# A nanobody against a MarR-type domain

A tryptophan sits on a strand of the target, an HTH marR-type domain-containing protein from Halobacteria. The site around it includes an arginine, two valines, a proline-rich loop and a helical glutamate. All structures and binding effects described here come from computation, not experiment.

Target sequence: MAGRPKDVSDDEILQEVALAPGPIVTAPELADRLDMSGTGVNKRLDQLVDDGYLHERQVGANAIVYWLTDEGRVRVAEA

Starting nanobody (VHH): EVQLVESGGGVVQPGGSLRLSCVASRITFRLDLVAWYRQTPGNQRDWLATIIDEDEKMYADSVKGRFTVSRDNAKNTVYLQMNSLRPEDTALYYCRDHLNNYWGQGTLVTVSS

Predicted starting complex, target first:
């Protein structure tokens, strides 16, 4: 039952953030790259922010951007 | 359609300084998330620095401590202050609006003795 193809790990999410140009991402950008639903990626990003691996910032009226904290960078480097 | 316009490039001796500017072609288009890149012939664009609004700033290791990104909200202008310039900093420098993926045409910086 475990191991469905679309079960994206936290480490996969954090690595995709690390590889993003600039190095920041939006939730729709991550959803597209990771083949996740918008609701699903938003839930996972909220959890990663709460766990201290991502920073979150509203930019302009409609965009929220994310980038790695120092702890997130360490986690990606050790994964 | 919005275009970004870089300025401030030029020729400078090693150890010198330059300040680059980035503005939007439309005065009402806000530059809330801007990144700077540079490119040498035959290579991909290298990310250098990013600024969100006026205060969240990120730098590539290769320029950290030498380059400073800033934004003047009143002028809707983003700056890249480049200090302690080296010959390897010679490149075409671009600003990018990261949210909308708009780029400028670039401003050339040449560092030579």

Numbering is sequential along each chain, not an antibody scheme. Every change is made to the binder, and each trial is compared with the incumbent, the best design so far.

## CDR2 and the target's strands

Met58 in CDR2 rests against target Trp67. What does M58A do?

Prediction: The modelled interface deteriorates sharply. No reliable binding pose emerges, which suggests that alanine is too small to cover the tryptophan ring.

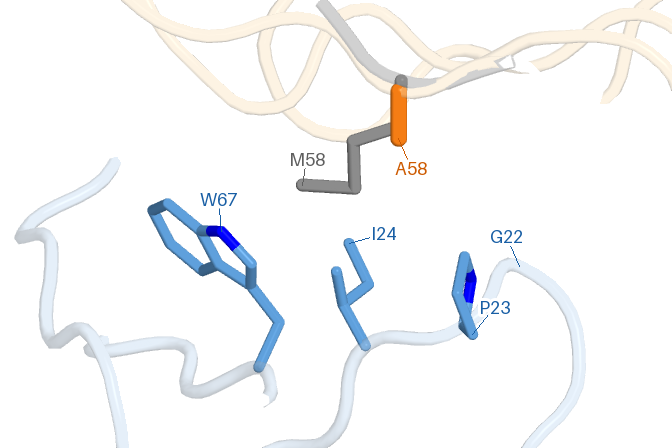
M58A (old side chain gray, new orange) is laid onto the earlier pose beside target Pro23, Ile24 and Trp67 (blue). Each close-up shows one of several predicted models, with close polar atoms joined by dashes; the text goes by what most predictions agree on, which may be fewer bonds.

Asp55 in CDR2 forms a salt bridge with target Arg57. How does the longer acid of D55E fare?

Prediction: The change is computed to be neutral and is not kept. The bridge persists and binder Glu56 also reaches Arg57, so either acid seems adequate.

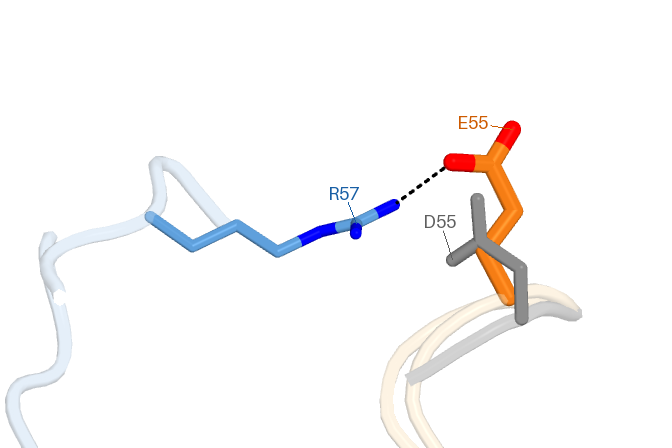
D55E is shown with target Arg57.

Glu56 and Met58 touch target Trp67, while Leu99 in CDR3 meets target Val59 and Ala63. What follows from E56V, M58F and L99I?

Prediction: The modelled interface improves, giving a new incumbent. Val56 and Ile99 retain those partners, and Phe58 spans target Pro23, Ile24 and Trp67. An aromatic ring plausibly suits this nonpolar patch, though the three changes share the credit.

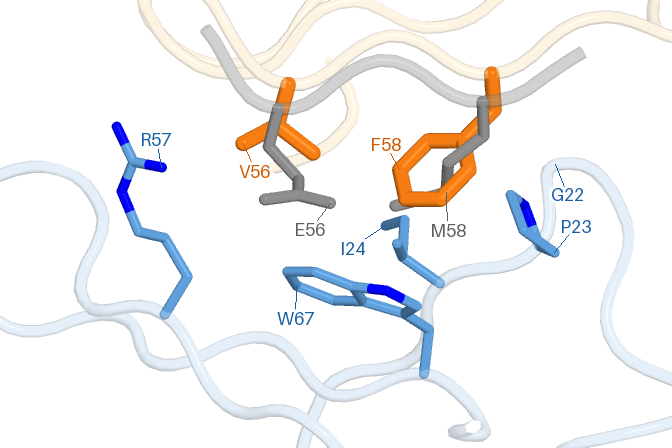
M58F and E56V appear with target Pro23, Ile24, Arg57 and Trp67.

## CDR1 and its surroundings

Leu33 in CDR1 leans on target Ile24. What happens with L33V?

Prediction: It is computed to be favorable and is carried forward. Val33 contacts target Val59 instead, and its compact shape may fit this space better.

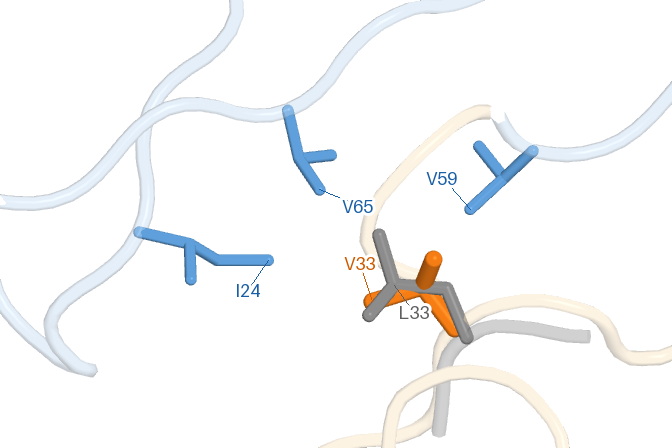
L33V is drawn with target Ile24, Val59 and Val65.

Asp32 in CDR1 only grazes target Val59 and Gly60. Does D32S matter?

Prediction: The effect is neutral in the model, and the incumbent stays. Serine is similarly peripheral, which may explain the tolerance, although binder His98 gains contact with target Glu29.

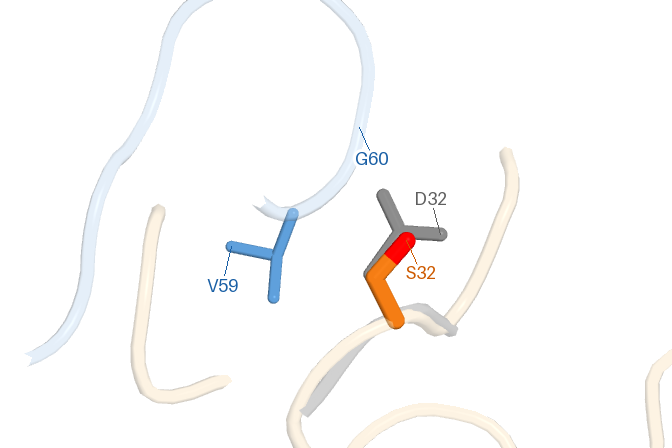
D32S appears beside target Val59 and Gly60.

Phe29 and Leu31 in CDR1 have no lasting partners, Asp32 skims the target, and Asp55 pairs with target Arg57. What about F29L, L31N, D32S and D55E together?

Prediction: The set is predicted to stabilize the complex and becomes the incumbent. Asn31 reaches target Gly60 and Glu55 keeps the bridge. Binder Val33 gains target Ile24, Ile52 and Val56 gain target Arg57, and Ile99 loses target Val59. Since D32S and D55E were each neutral alone, the benefit may involve position 29 or 31, or the combination.

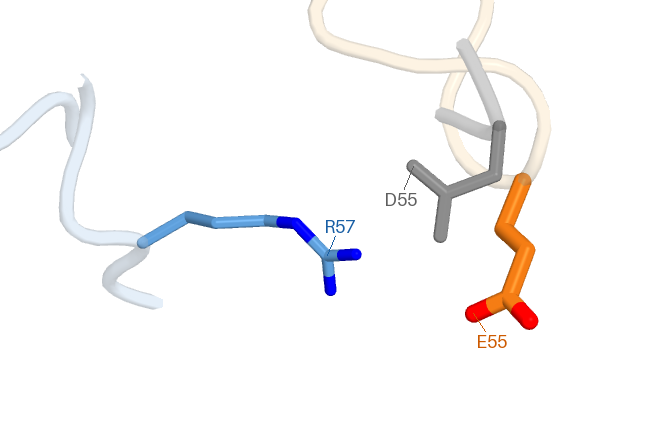
D55E is drawn with target Arg57.

## Around target Arg57

Ser32 brushes target Val59. In CDR2, Ile52 lies against target Arg57 and Trp67, and Asp53 forms a salt bridge with that arginine. How do S32D, I52M and D53N fare?

Prediction: They are computed to be highly unfavorable, and the pose becomes uncertain. Removing the charge at 53 or reshaping 52 could be responsible.

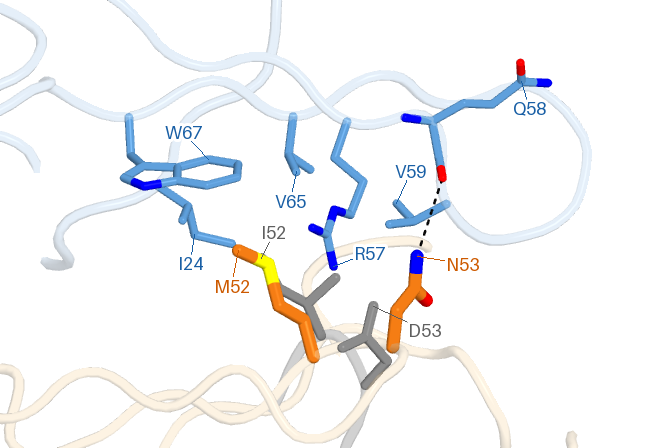
I52M and D53N appear with target Arg57, Val59 and Trp67.

Ile52, Asp53 and Glu55 surround target Arg57, and Phe58 covers the Trp67 patch. What comes of I52Y, D53Y, E55P and F58N?

Prediction: The modelled interface deteriorates severely. No dependable pose is found, perhaps because both acids and the phenylalanine disappear at once.

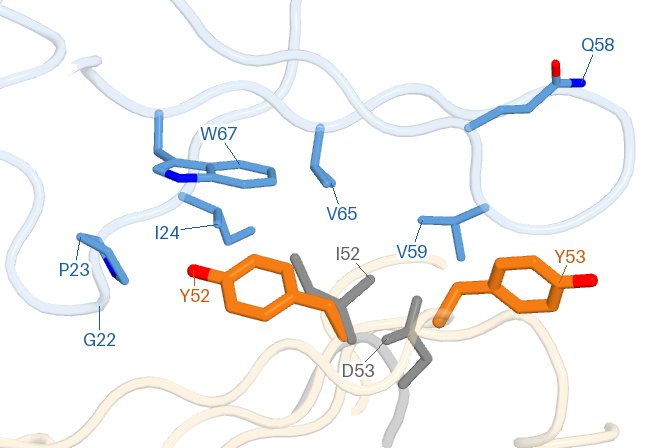
I52Y and D53Y are laid onto the earlier pose near target Ile24, Val59 and Trp67.

Ser32 lies near target Val59, Val33 touches target Ile24 and Val59, Thr50 in CDR2 hydrogen-bonds to the target's Gly22 backbone, and Asp53 pairs with Arg57. What do S32F, V33Y, T50E and D53S do?

Prediction: They are predicted to destabilize the complex greatly. Phe32 finds no partner, Tyr33 keeps only Val59, and Glu50 trades the backbone bond for contact with Ile24. Ser53 hydrogen-bonds to Arg57, but both salt bridges to it vanish, a likely cost.

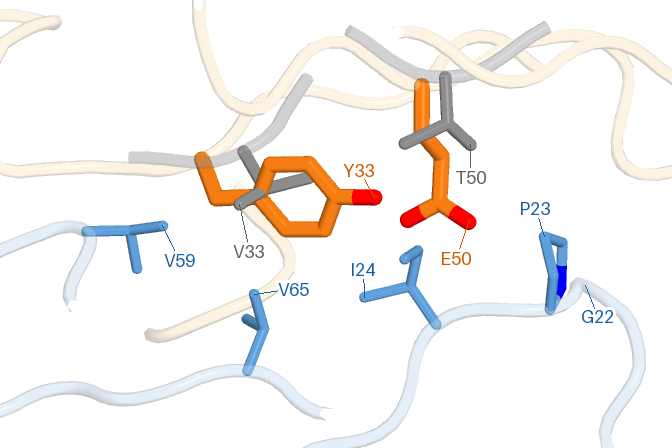
V33Y and T50E appear with target Gly22, Ile24 and Val59.

Asn31 meets target Gly60, Ser32 grazes target Val59, Val56 touches target Arg57 and Trp67, and Phe58 lies alongside. What is the effect of N31L, S32D, V56L and F58M?

Prediction: The combination is computed to be strongly deleterious. Leu56 and Met58 keep the same partners, but Leu31 loses Gly60 and binder Ile52 loses Arg57 and Trp67. The new shapes may disturb neighboring packing.

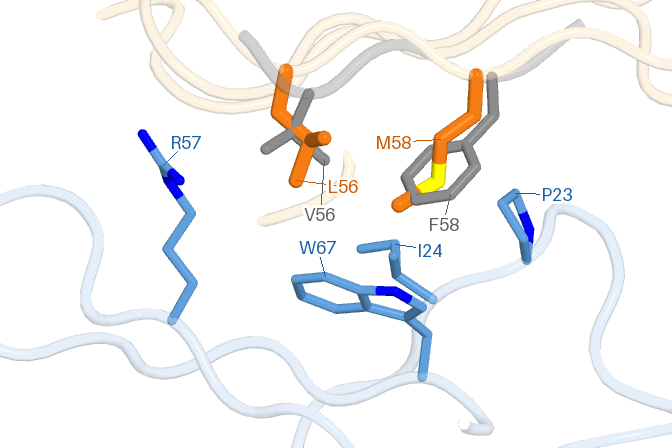
F58M and V56L appear with target Pro23, Ile24, Arg57 and Trp67.

Ser32 is peripheral, Ile52 and Glu55 engage target Arg57, and His98 in CDR3 touches target Ile24 and hydrogen-bonds to target Glu29. What follows from S32N, I52L, E55T and H98A?

Prediction: The modelled interface deteriorates greatly. Leu52 retains its partners, whereas Asn32, Thr55 and Ala98 have none. Binder Asn31 gains a backbone hydrogen bond with target Gly60, apparently too little to offset the losses.

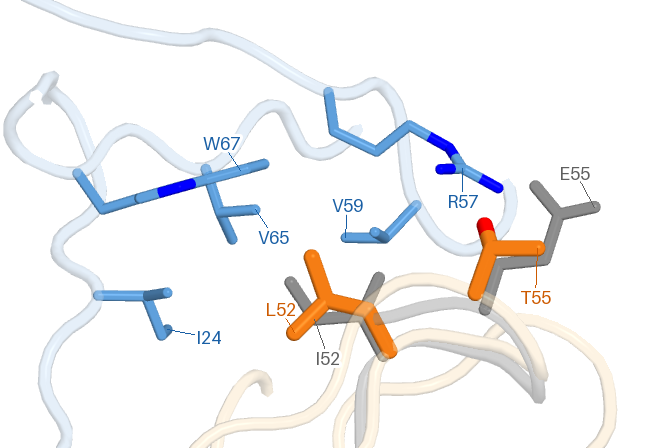
I52L and E55T are shown near target Arg57 and Trp67.

## CDR3 and the neighboring loops

Ile99 sits against target Ala63. What does the polar replacement I99S do?

Prediction: It is computed to be very unfavorable. Ser99 touches target Val59 instead, while binder Asn31 loses target Gly60, and Glu55 and Val56 lose target Arg57. A larger nonpolar side chain here may help seat the whole binder.

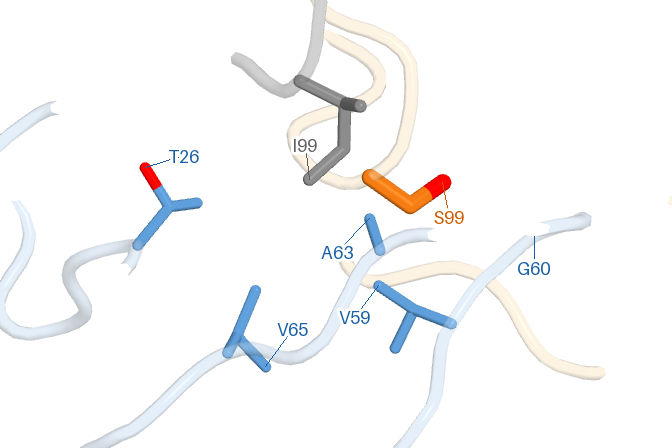
I99S appears with target Val59, Ala63 and Val65.

Thr50 bonds to target Gly22, Ile52 and Val56 flank target Arg57 and Trp67, and Ile99 meets target Ala63. How do T50R, I52D, V56W and I99L fare?

Prediction: They are predicted to destabilize the complex severely, leaving no trustworthy pose. Added charge and bulk in closely packed positions are plausible causes.

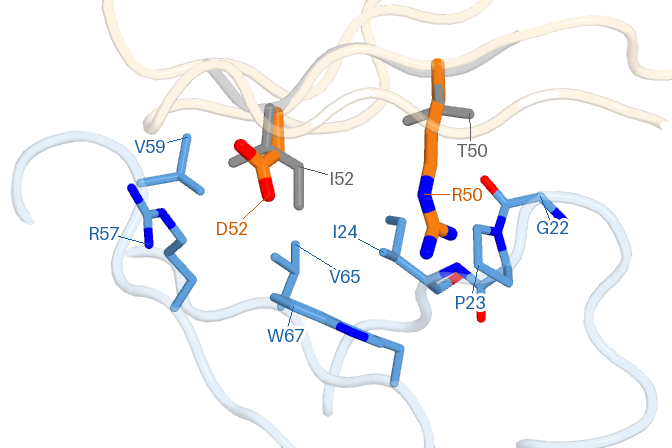
I52D and T50R are laid onto the earlier pose near target Gly22, Arg57 and Trp67.

Val33, Phe58 and His98 all touch target Ile24, and Ile99 touches target Ala63. What happens with V33L, F58A, H98Y and I99F?

Prediction: The set is strongly deleterious in the model. Tyr98 hydrogen-bonds to target Glu29 and the Ile24 backbone, and Leu33 and Phe99 reach target Val65. However, Ala58 touches nothing and binder Glu55 loses its bridge. The bare Trp67 patch may outweigh the gains, echoing M58A.

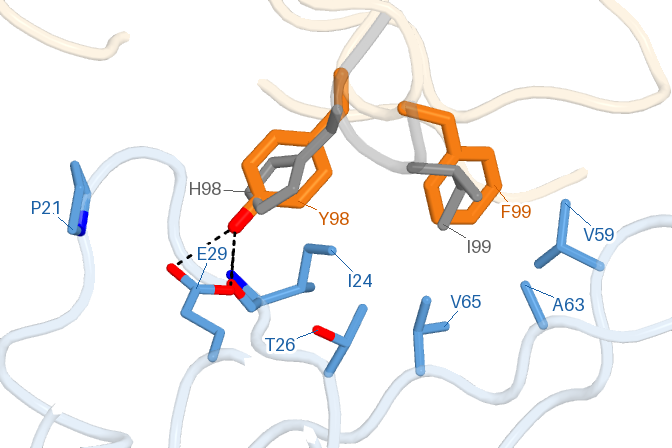
H98Y and I99F appear with target Ile24, Glu29, Ala63 and Val65.

Val33 contacts target Ile24 and Val59, while Val56 and Phe58 share target Trp67. What if V33L, V56E and F58M restore their starting residues?

Prediction: The modelled interface deteriorates markedly. Leu33 loses Val59, Glu56 loses target Arg57, Met58 loses Ile24, and binder Glu55 loses its bridge. The nonpolar fit probably loosens.

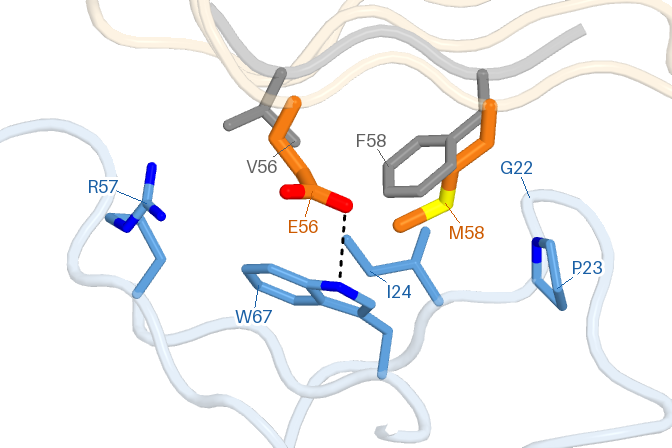
F58M and V56E are drawn with target Ile24, Arg57 and Trp67.

Asp53 pairs with target Arg57, and Arg96 in CDR3 with target Glu29. Phe58 covers the Trp67 patch, and Ile99 meets target Ala63. What comes of D53N, F58L, R96I and I99P?

Prediction: They are computed to be highly unfavorable. Asn53 bonds to the target's Gln58 backbone instead, Ile96 has no partner, Leu58 keeps only Trp67, and Pro99 just skims Glu29. Lost charge pairs and reduced packing could both contribute.

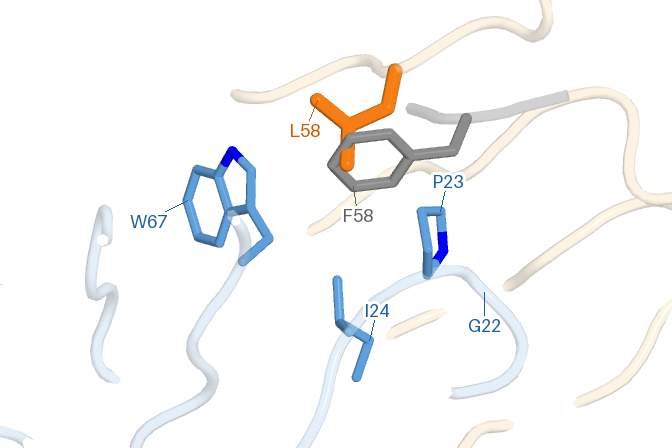
F58L appears with target Pro23, Ile24 and Trp67.

Asn31 in CDR1 rests on target Gly60. Does N31Q alter anything?

Prediction: It is predicted to be neutral and is not adopted. Gln31 keeps the contact, so either amide appears to fit.

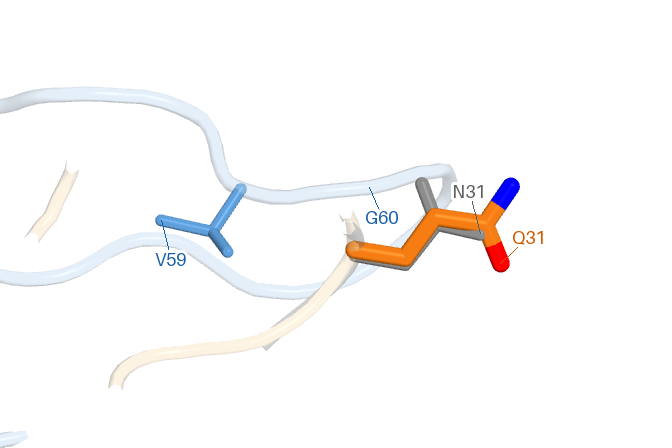
N31Q is shown beside target Val59 and Gly60.

Thr50 bonds to target Gly22, Asp53 and Glu55 pair with target Arg57, and Ile99 touches target Ala63. What do T50S, D53L, E55L and I99L do?

Prediction: They are predicted to destabilize the complex greatly. The pose is unresolved, possibly because leucines cannot balance the arginine's charge.

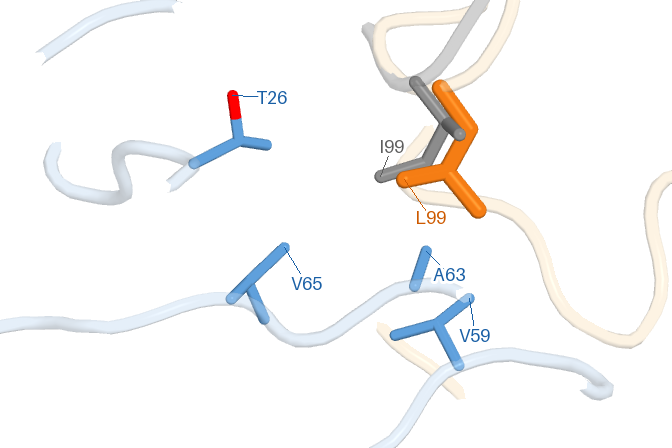
I99L is laid onto the earlier pose near target Val59, Ala63 and Val65.

His98 touches target Ile24 and hydrogen-bonds to target Glu29. How does H98I fare?

Prediction: The modelled interface deteriorates. Ile98 keeps Ile24 but loses Glu29, and binder Glu55 and Val56 lose target Arg57. The site seems to reward a hydrogen-bond donor here.

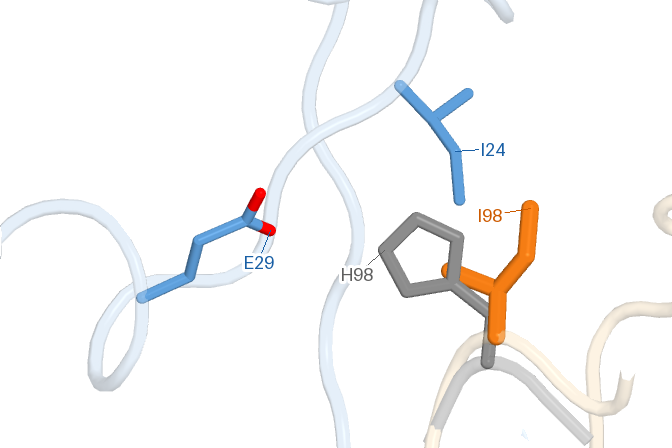
H98I appears with target Ile24 and Glu29.

## The whole interface

The best design comes from the sixth trial and carries F29L, L31N, D32S, L33V, D55E, E56V, M58F and L99I. Its modelled interface is confident and greatly improved over the start.

Final sequence: EVQLVESGGGVVQPGGSLRLSCVASRITLRNSVVAWYRQTPGNQRDWLATIIDEEVKFYADSVKGRFTVSRDNAKNTVYLQMNSLRPEDTALYYCRDHINNYWGQGTLVTVSS

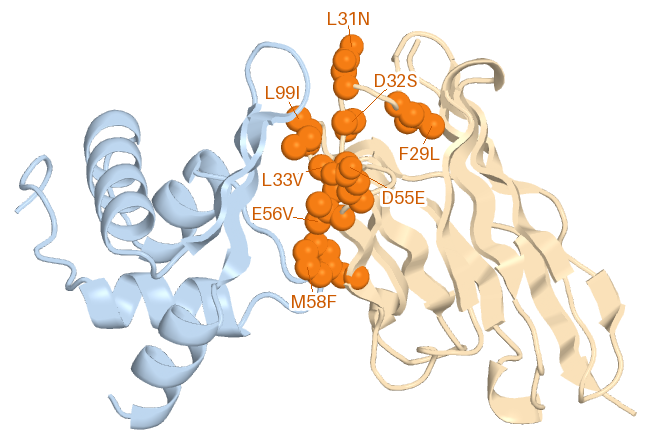
The final complex shows the target in pale blue, the binder in pale orange and the changed side chains as orange spheres.

The predictions favor a nonpolar center: binder Phe58 across target Pro23, Ile24 and Trp67, with Ile52 and Val56 against target Arg57 and Trp67. They also favor compact Val33 between target Ile24 and Val59, and Ile99 against target Ala63. Framework Trp47, never varied, covers target Pro21 through Pro23.

Around that center, the favored design places acids at binder positions 53 and 55 for target Arg57, and Arg96 and His98 for target Glu29. Thr50 bonds to the target's Gly22 backbone, and an amide at binder position 31 meets target Gly60.

Single changes argue against alanine at 58, serine at 99 and isoleucine at 98. Removing the acids or adding charge or bulk at 50 and 52 also looks unfavorable in the models, though that evidence comes only from combined changes.